Substitutions in an antibody Fv against a Devosiaceae nucleoside-diphosphate kinase

The surface covered by the antibody Fv centred on a helix of its target, a nucleoside-diphosphate kinase from Devosiaceae, and extended over the following loop and several neighbouring residues. The helix presented charged side chains alongside small and nonpolar ones. All structures and effects described here came from structure prediction, and real binding may differ.

Target sequence: MSDLPQFVMTDRDYAILRGIAMARPSGERGYFDLLRHKLVQADIVESDQIDPGVVTMNSQVRYRVGDGRWLEHKLVLGAAREIIGQTVSLRSLYGLALLGMRDEQEFTYDAELGPVTVSSVLYQPEADAEIVDYGRARMWRGQ

Starting design: VH: QVQLVQSGAEVKKPGSSVKVSCKASGGTFTDSSMHWVRQAPGQGLEWIGRIDPEDGETNYNQKFKGRATITADKSTSTAYMELSSLRSEDTAVYYCARLLVTDDEIVMYWGQGTLVTVSS VL: QIQLTQSPSSLSASVGDRVTITCSASSSVDLLYWYQQKPGKAPKAWIYYAKYLQSGVPSRFSGSGSGTDYTLTISSLQPEDFATYYCQQLDLEPSTFGGGTKVEIK

This is the structural model for those sequences.
């Protein structure tokens, strides 16, 4: 009972989920049930205080569904133009499940969907933002 | 891409009704609620109500106590707002608006507005 | 319902001035939005969730605040910024707007 997974989100990612919920306040599908669960349960932190092992929007994540193959996808918001095998959408149930999970975490919301397991966060924009704040080192060759 | 196009301006007598239409294009009509907002001349913005076009669920500002009726037609991607028992203080520009979540932002899209003039 | 009080109701400023507009809520909100409106036009989405600029909004604009007290700031006013600015809360229906702040040429 008390071992339900704890999710952590930036205030920006939480705002995106609030926006999705407000756009359709009367949804009753499995997606909106998980959405409401994350809105109630998530711990909200500032972007500069989020642990680099947490899945955030635009993170590159190594994960699997059930006993499937390991996947390495970027978590994106929209119905993104798909590059084959490279993105997962926040508008999908698995994309929603990933947001706010951390490395080495497993989460099962619905028995029919099976568990979602995060191995690692390969890239997190919030962690890279400190590097981008020193962006002279990155852009110096591109002058 | 997302576009809301409203019906044209109307001139009405006190005690009559007006029905304003709002046709949505770009994106999926049922992805978000349609809101109605009005603005009296030289005044601020006032929320009238909204409809969820998926199931027709509505909620209204109590100020409009049974005078406003909001409907939606999924087959034409069009929402409607009807205001009855019109008074001169109902003279305003009436807007439809949709809150959409797009890549990296939450955007309120607005129709162009419909001027309703109530005069005796 | 949640009342939003904007201050000031109007101001006169010169190009290059720093402008600050406040929005105070009668109870705590977090879905606080800002709109720019020019005469004869629909409101235009400007800032969402108190602090995130919509696409195309110049970086001289910023939003801040939480709870009941929110601020929109223009760091260096430009000619195209003369407009009326509204805050809106979406936390509780009926959704409500501030009374607006008209920014005029001095």
């Amino acid at each position: 009972m008390s071992d339900l997974p704890q999710f952590v989100m930036t205030d920006r990612d939480y705002a995106i989920l609030r926006g999705i919920a407000m756009a359709r306040p009367s949804g009753e599908r499995g997606y909106f049930d998980l959405l409401r669960h994350k809105l109630v349960q998530a711990d909200i932190v500032e972007s500069d205080q989020i642990d680099p092992g947490v899945v955030t929007m635009n993170s590159q994540v190594r994960y699997r569904v059930g006993d499937g193959r390991w996947l390495e996808h970027k978590l994106v918001l929209g119905a993104a133009r798909e590059i084959i095998g490279q993105t997962v959408s926040l508008r999908s149930l698995y994309g929603l499940a990933l947001l706010g999970m951390r490395d080495e975490q497993e989460f099962t919301y619905d028995a029919e969907l099976g568990p979602v397991t995060v191995s690692s966060v390969l890239y997190q924009p919030e962690a890279d933002a400190e590097i981008v704040d020193y962006g002279r080192a990155r852009m110096w060759r591109g002058q | 891409q997302v576009q809301l196009v409203q019906s044209g301006a109307e001139v009405k007598k006190p005690g009559s009704s007006v029905k304003v239409s709002c046709k949505a294009s770009g994106g999926t009509f049922t992805d978000s609620s349609m809101h109605w907002v009005r603005q009296a001349p030289g005044q601020g913005l006032e929320w009238i109500g909204r409809i969820d076009p998926e199931d027709g669920e509505t909620n209204y500002n109590q100020k409009f106590k049974g005078r406003a009726t909001i409907t939606a037609d999924k087959s034409t991607s069009t929402a409607y707002m009807e205001l009855s028992s019109l008074r001169s203080e109902d003279t305003a520009v009436y807007y439809c608006a949709r809150l959409l979540v797009t890549d990296d932002e939450i955007v309120m899209y607005w129709g162009q507005g419909t001027l309703v003039t109530v005069s005796s | 319902q949640i009342q939003l009080t904007q201050s000031p109701s109007s101001l006169s400023a010169s190009v290059g001035d720093r402008v600050t507009i406040t929005c105070s809520a009668s109870s705590s909100v977090d879905l606080l939005y800002w709109y720019q409106q020019k005469p004869g036009k629909a409101p235009k989405a400007w800032i969402y969730y108190a602090k995130y600029l919509q696409s195309g909004v110049p970086s001289r604009f910023s939003g801040s605040g939480s709870g009941t007290d929110y601020t929109l700031t223009i760091s260096s006013l430009q000619p195209e910024d003369f407009a009326t600015y509204y805050c809106q809360q979406l936390d509780l229906e009926p959704s409500t707007f501030g009374g607006g702040t008209k920014v005029e040429i001095k």

Residues were numbered sequentially along each chain, with binder residues marked VH or VL. In the starting design, VL lay against target residues from D11 to M22, while CDR-H3 reached across the same helix and CDR-H1 and CDR-H2 met target A23 and S26.

The substitution VL L31F, in CDR-L1, scored far above the starting design. Leucine had rested against target R18 and M22, and phenylalanine kept the same partners. The contacts alone therefore did not explain the gain, although a broad aromatic ring may have covered the methionine and the aliphatic part of the arginine more fully. The substitution was carried forward.

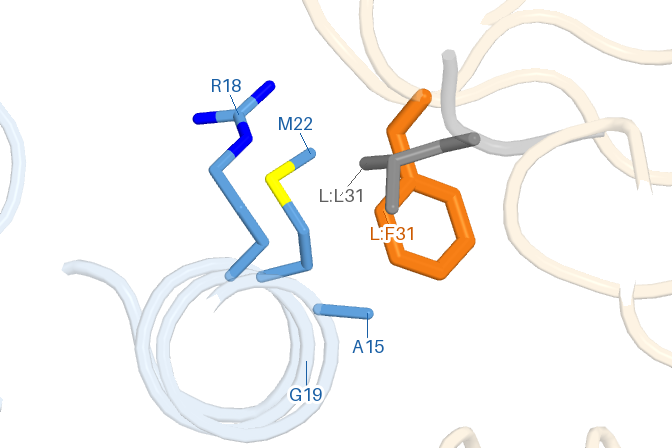
VL L31F is shown with the old side chain in gray, the new one in orange and target A15, R18, G19 and M22 in blue. These views use one predicted model apiece and draw its polar contacts as dashes; the text follows the consensus of the predictions, so the two can differ.

With VH D104Y added in CDR-H3, the Fv was expected to be a stronger binder than the best design so far. The hydrogen bond from this position to target R12 used the binder's backbone and survived the exchange, while the tyrosine made a new contact with target M57. Elsewhere, VH S33 gained a hydrogen bond to the backbone of target A23. The ring probably helped by offering the methionine a nonpolar surface that aspartate lacked, and it was retained alongside VL F31.

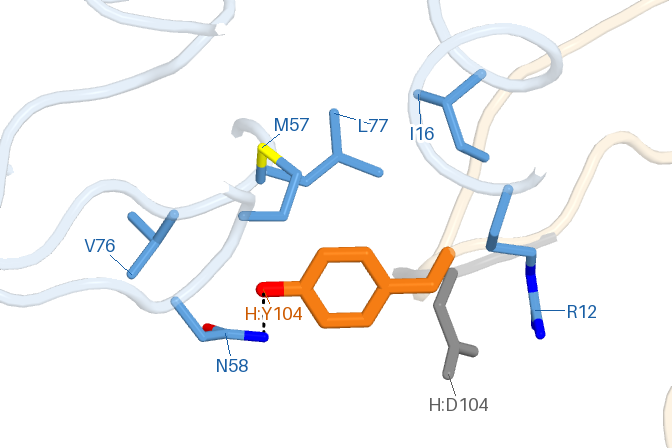
VH D104Y is shown with target R12, I16, M57, N58, V76 and L77.

In the same loop, VH I106H was predicted to be severely damaging. Isoleucine had lain against target A15, I16 and G19. Histidine stayed beside G19 and formed a hydrogen bond to the backbone of A15, but no longer touched I16. VL F31 also gained contact with target G19, and VL L90 lost contact with target M22. A larger, polar ring apparently suited this close-fitting, nonpolar part of the helix poorly, and it was not kept.

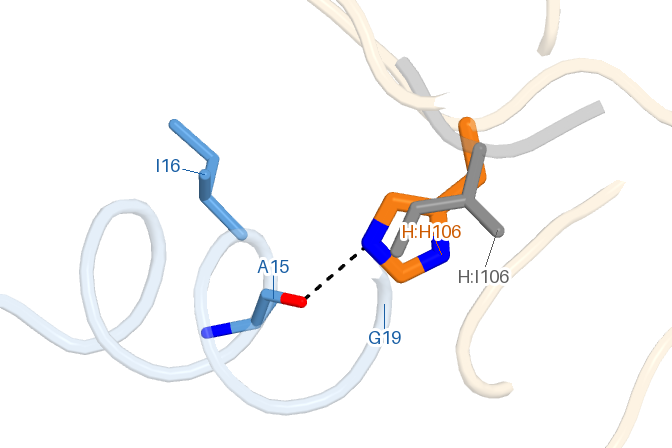
VH I106H is shown beside target A15, I16 and G19.

The design carrying VH S33E, in CDR-H1, underperformed the best design so far in silico. The hydrogen bond between the backbones of this residue and target A23 persisted, but the one from the serine side chain to A23 disappeared. Glutamate leaned against target P25 instead, and VH E57 lost its hydrogen bond to target S26. A short hydroxyl side chain can donate a hydrogen bond to a backbone carbonyl, which a charged carboxylate cannot, and this may account for the difference. Serine remained in place.

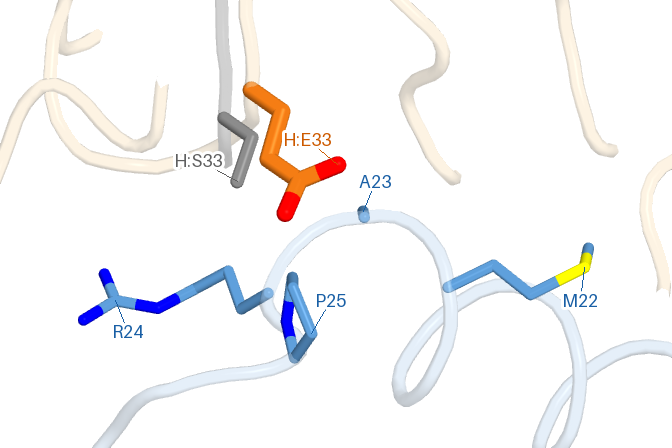
VH S33E is shown with target M22, A23, R24 and P25.

VL L90F, in CDR-L3, was predicted to be tolerated, scoring about level with the best design so far. Both leucine and phenylalanine touched target M22, and the only other change was a new contact between VL D30 and target Y14. Either hydrophobic side chain seemed sufficient beside the methionine, and the substitution was not carried forward.

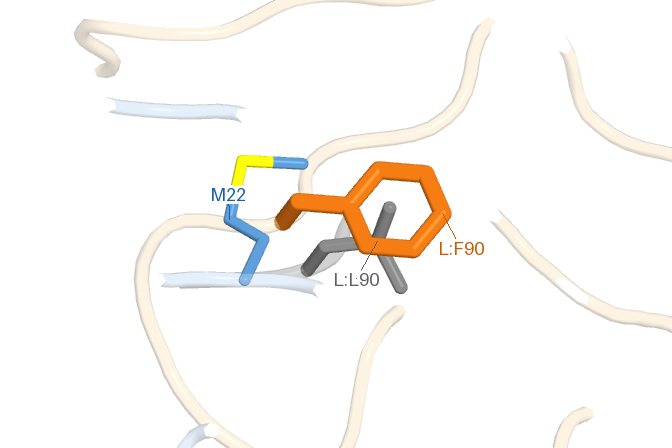
VL L90F is shown next to target M22.

Introducing VH L99F into CDR-H3 gave a much poorer predicted binder. Leucine had touched only target M22, whereas phenylalanine also reached G19 and A23. At the same time, target R24 lost both its salt bridge with VH D52 and its contact with VH E54. The bulky ring may have crowded the helix and disturbed the fit of CDR-H2, so that wider local contact came at a cost elsewhere. Leucine was retained.

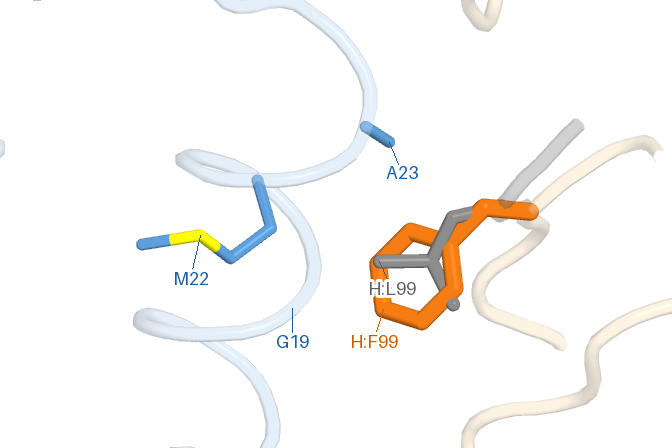
VH L99F is shown with target G19, M22 and A23.

At the same position, VH L99P scored about the same as the best design so far. Proline preserved the contact with target M22. VH S33 exchanged a hydrogen bond to the backbone of target A23 for one to that of M22, while VH D52 gained a contact with target P25 and a hydrogen bond to the backbone of S26. Taken with the phenylalanine result, this suggested that the site accepted small or medium aliphatic residues but had little room for more. Proline was not adopted.

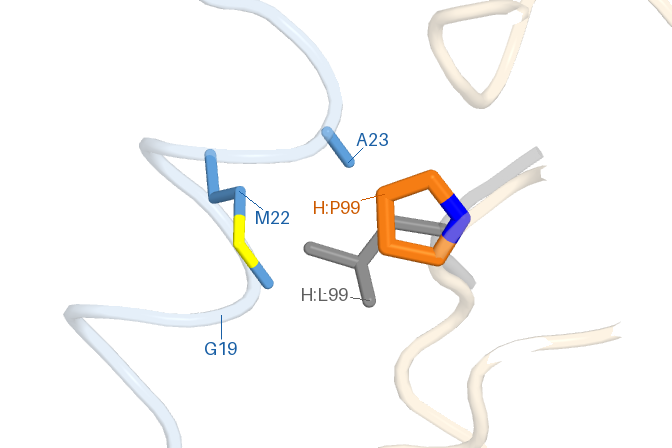
VH L99P is shown with target G19, M22 and A23.

The CDR-H1 substitution VH S32F was expected to yield a weaker binder. Serine had sat against target A23, and phenylalanine extended that contact to P25. However, VH E57 lost its hydrogen bond to target S26, and VH V101 no longer touched target I16. Accommodating the ring may have shifted the other VH loops, and the design was set aside.

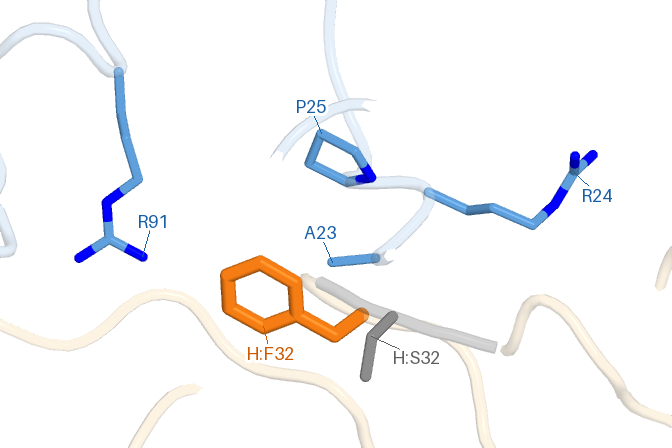
VH S32F is shown near target A23, R24, P25 and R91.

VH V101T, in CDR-H3, scored far below the best design so far. Valine had nestled among target I16, G19, I20 and L77, with its backbone hydrogen-bonded to target R91. Threonine kept only the contacts with I16 and L77. Because the two side chains are nearly the same size and shape, polarity was the likely cause: a hydroxyl replaced a methyl group in a hydrophobic cluster, where it would shed water with little in return. Valine stayed.

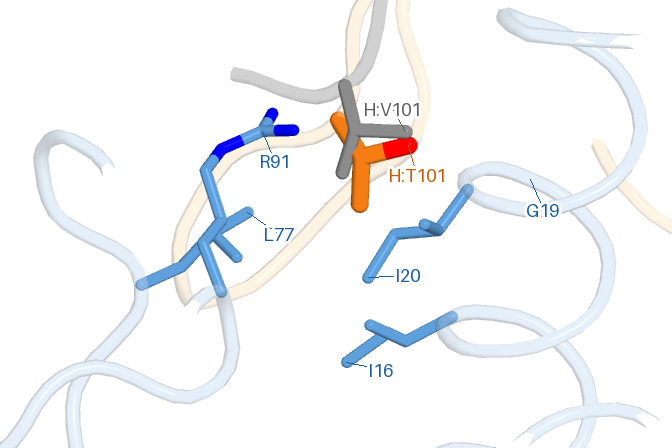
VH V101T is shown among target I16, G19, I20, L77 and R91.

The design with VH I106V, in CDR-H3, outperformed the best design so far in silico. Valine, one carbon smaller than isoleucine, maintained the contacts with target I16 and G19 and gave up the one with A15. No new contact explained the gain. In light of the histidine result, a compact nonpolar side chain may simply have fitted against the helix with less strain. VH V106 was carried forward with VL F31 and VH Y104.

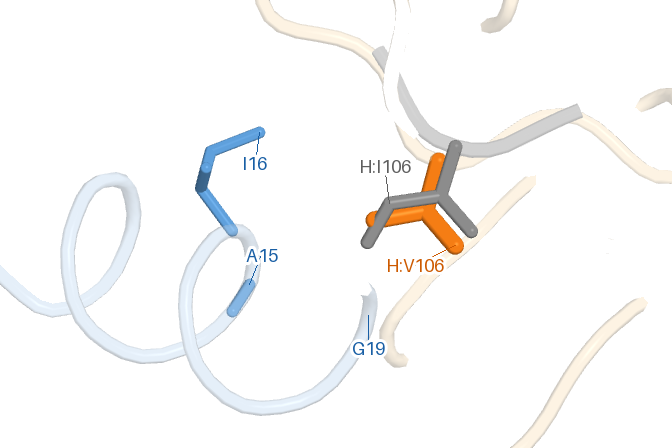
VH I106V is shown beside target A15, I16 and G19.

In CDR-H2, VH D55T was predicted to be neutral. The aspartate had formed a hydrogen bond to target S26 in the starting design but by this stage only grazed it, and threonine made similarly marginal contact with target R24 and S26. The position appeared too peripheral for its charge to matter much, and aspartate was left in place.

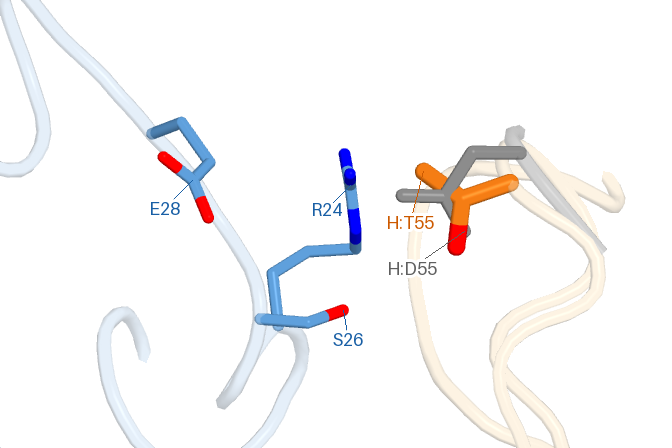
VH D55T is shown with target R24, S26 and E28.

VL F31D, in CDR-L1, produced a poorer predicted binder than the best design so far. Phenylalanine had by then spanned target A15, R18 and M22. Aspartate remained against R18 and formed a salt bridge with it but lost the other partners, and VH D52 fitted less closely against target R24. The new charge pair apparently did not compensate for the lost nonpolar coverage, consistent with the earlier advantage of phenylalanine over leucine. Phenylalanine was kept.

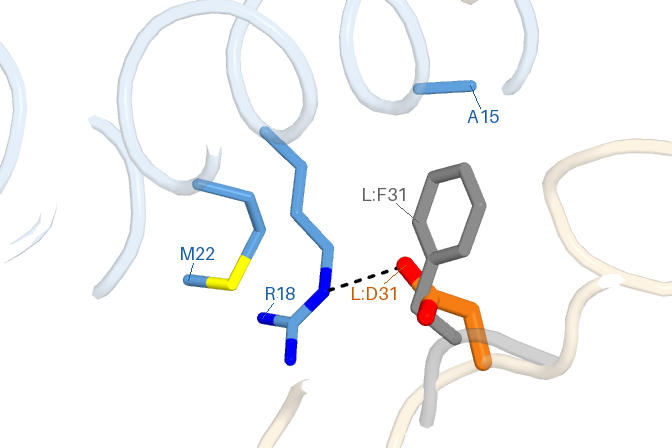
VL F31D is shown with target A15, R18 and M22.

The CDR-L2 substitution VL Y52Q scored below the best design so far. Tyrosine had formed hydrogen bonds to target D11 and the backbone of R12 while also lying against R12, whereas glutamine kept only the bond to D11. In CDR-H3, VH V101 lost its hydrogen bond to target R91, and VH Y104 and V106 parted from target M57 and I16, respectively. New interactions of VH D103 with target L77 and of VL Y48 with target A15 did not offset these losses. The tyrosine ring probably supplied a support that a flexible amide could not, and it was retained.

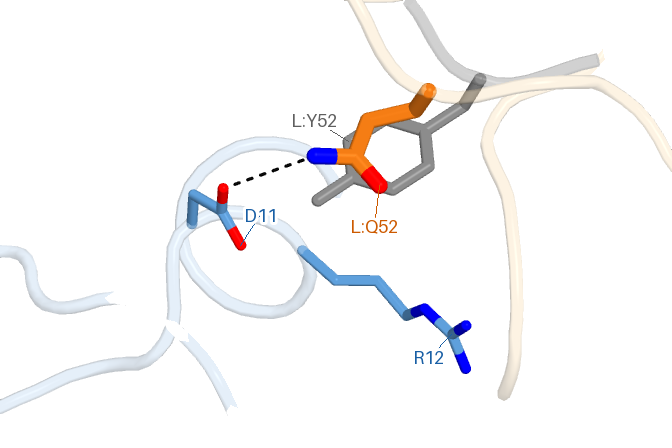
VL Y52Q is shown with target D11 and R12.

With VL D30L in CDR-L1, the Fv was expected to be a much weaker binder. Aspartate had formed a hydrogen bond to target Y14 and a salt bridge with R18, and leucine, capable of neither, merely rested against R18. VH D103 gained interactions with target L77, but VH V101 lost its hydrogen bond to target R91, VH Y104 left target M57, and VH D52 fitted less closely against target R24. Removing a carboxylate matched to both a hydroxyl and a positive charge was the most plausible cause. The substitution was not kept.

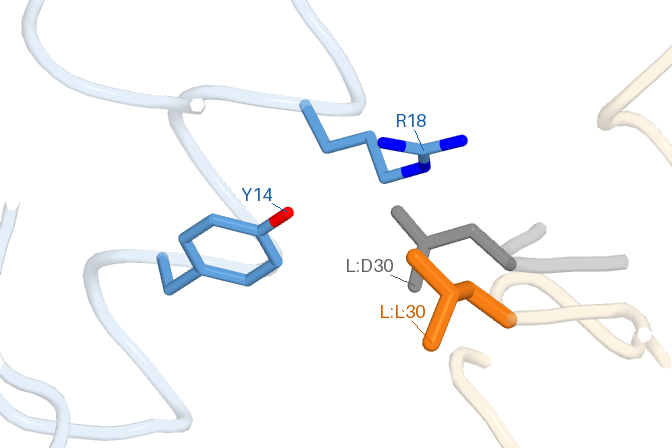
VL D30L is shown with target Y14 and R18.

The best design overall combined VL L31F, VH D104Y and VH I106V. It scored far above the starting design, and its interface was predicted with confidence.

Final design: VH: QVQLVQSGAEVKKPGSSVKVSCKASGGTFTDSSMHWVRQAPGQGLEWIGRIDPEDGETNYNQKFKGRATITADKSTSTAYMELSSLRSEDTAVYYCARLLVTDYEVVMYWGQGTLVTVSS VL: QIQLTQSPSSLSASVGDRVTITCSASSSVDFLYWYQQKPGKAPKAWIYYAKYLQSGVPSRFSGSGSGTDYTLTISSLQPEDFATYYCQQLDLEPSTFGGGTKVEIK

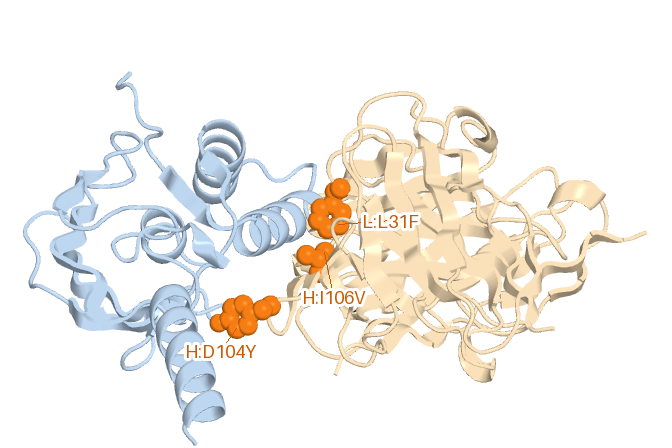
The final complex is shown with the target in pale blue, the binder in pale orange and the side chains that differ from the starting design as orange spheres.

Overall, the predictions favored a binder that covered the nonpolar face of the target helix with hydrophobic side chains of suitable size. These were an aromatic ring at VL 31 over target A15, R18 and M22, valine at VH 101 among target I16, G19, I20 and L77, and valine at VH 106 against target I16 and G19. Tyrosine at VH 104 extended the coverage to target M57. Around this core, the predictions favored specific polar partners: aspartate at VL 30 for target Y14 and R18, tyrosine at VL 52 for target D11 and R12, and serine at VH 33 for the backbone of target A23.

The predictions left some freedom at VL 90 and VH 55 and allowed proline at VH 99. They disfavored polar side chains at VH 101, VH 106 and VL 31, bulky rings at VH 32 and VH 99, and removal of the surrounding polar anchors, even when the replacement made a new contact of its own.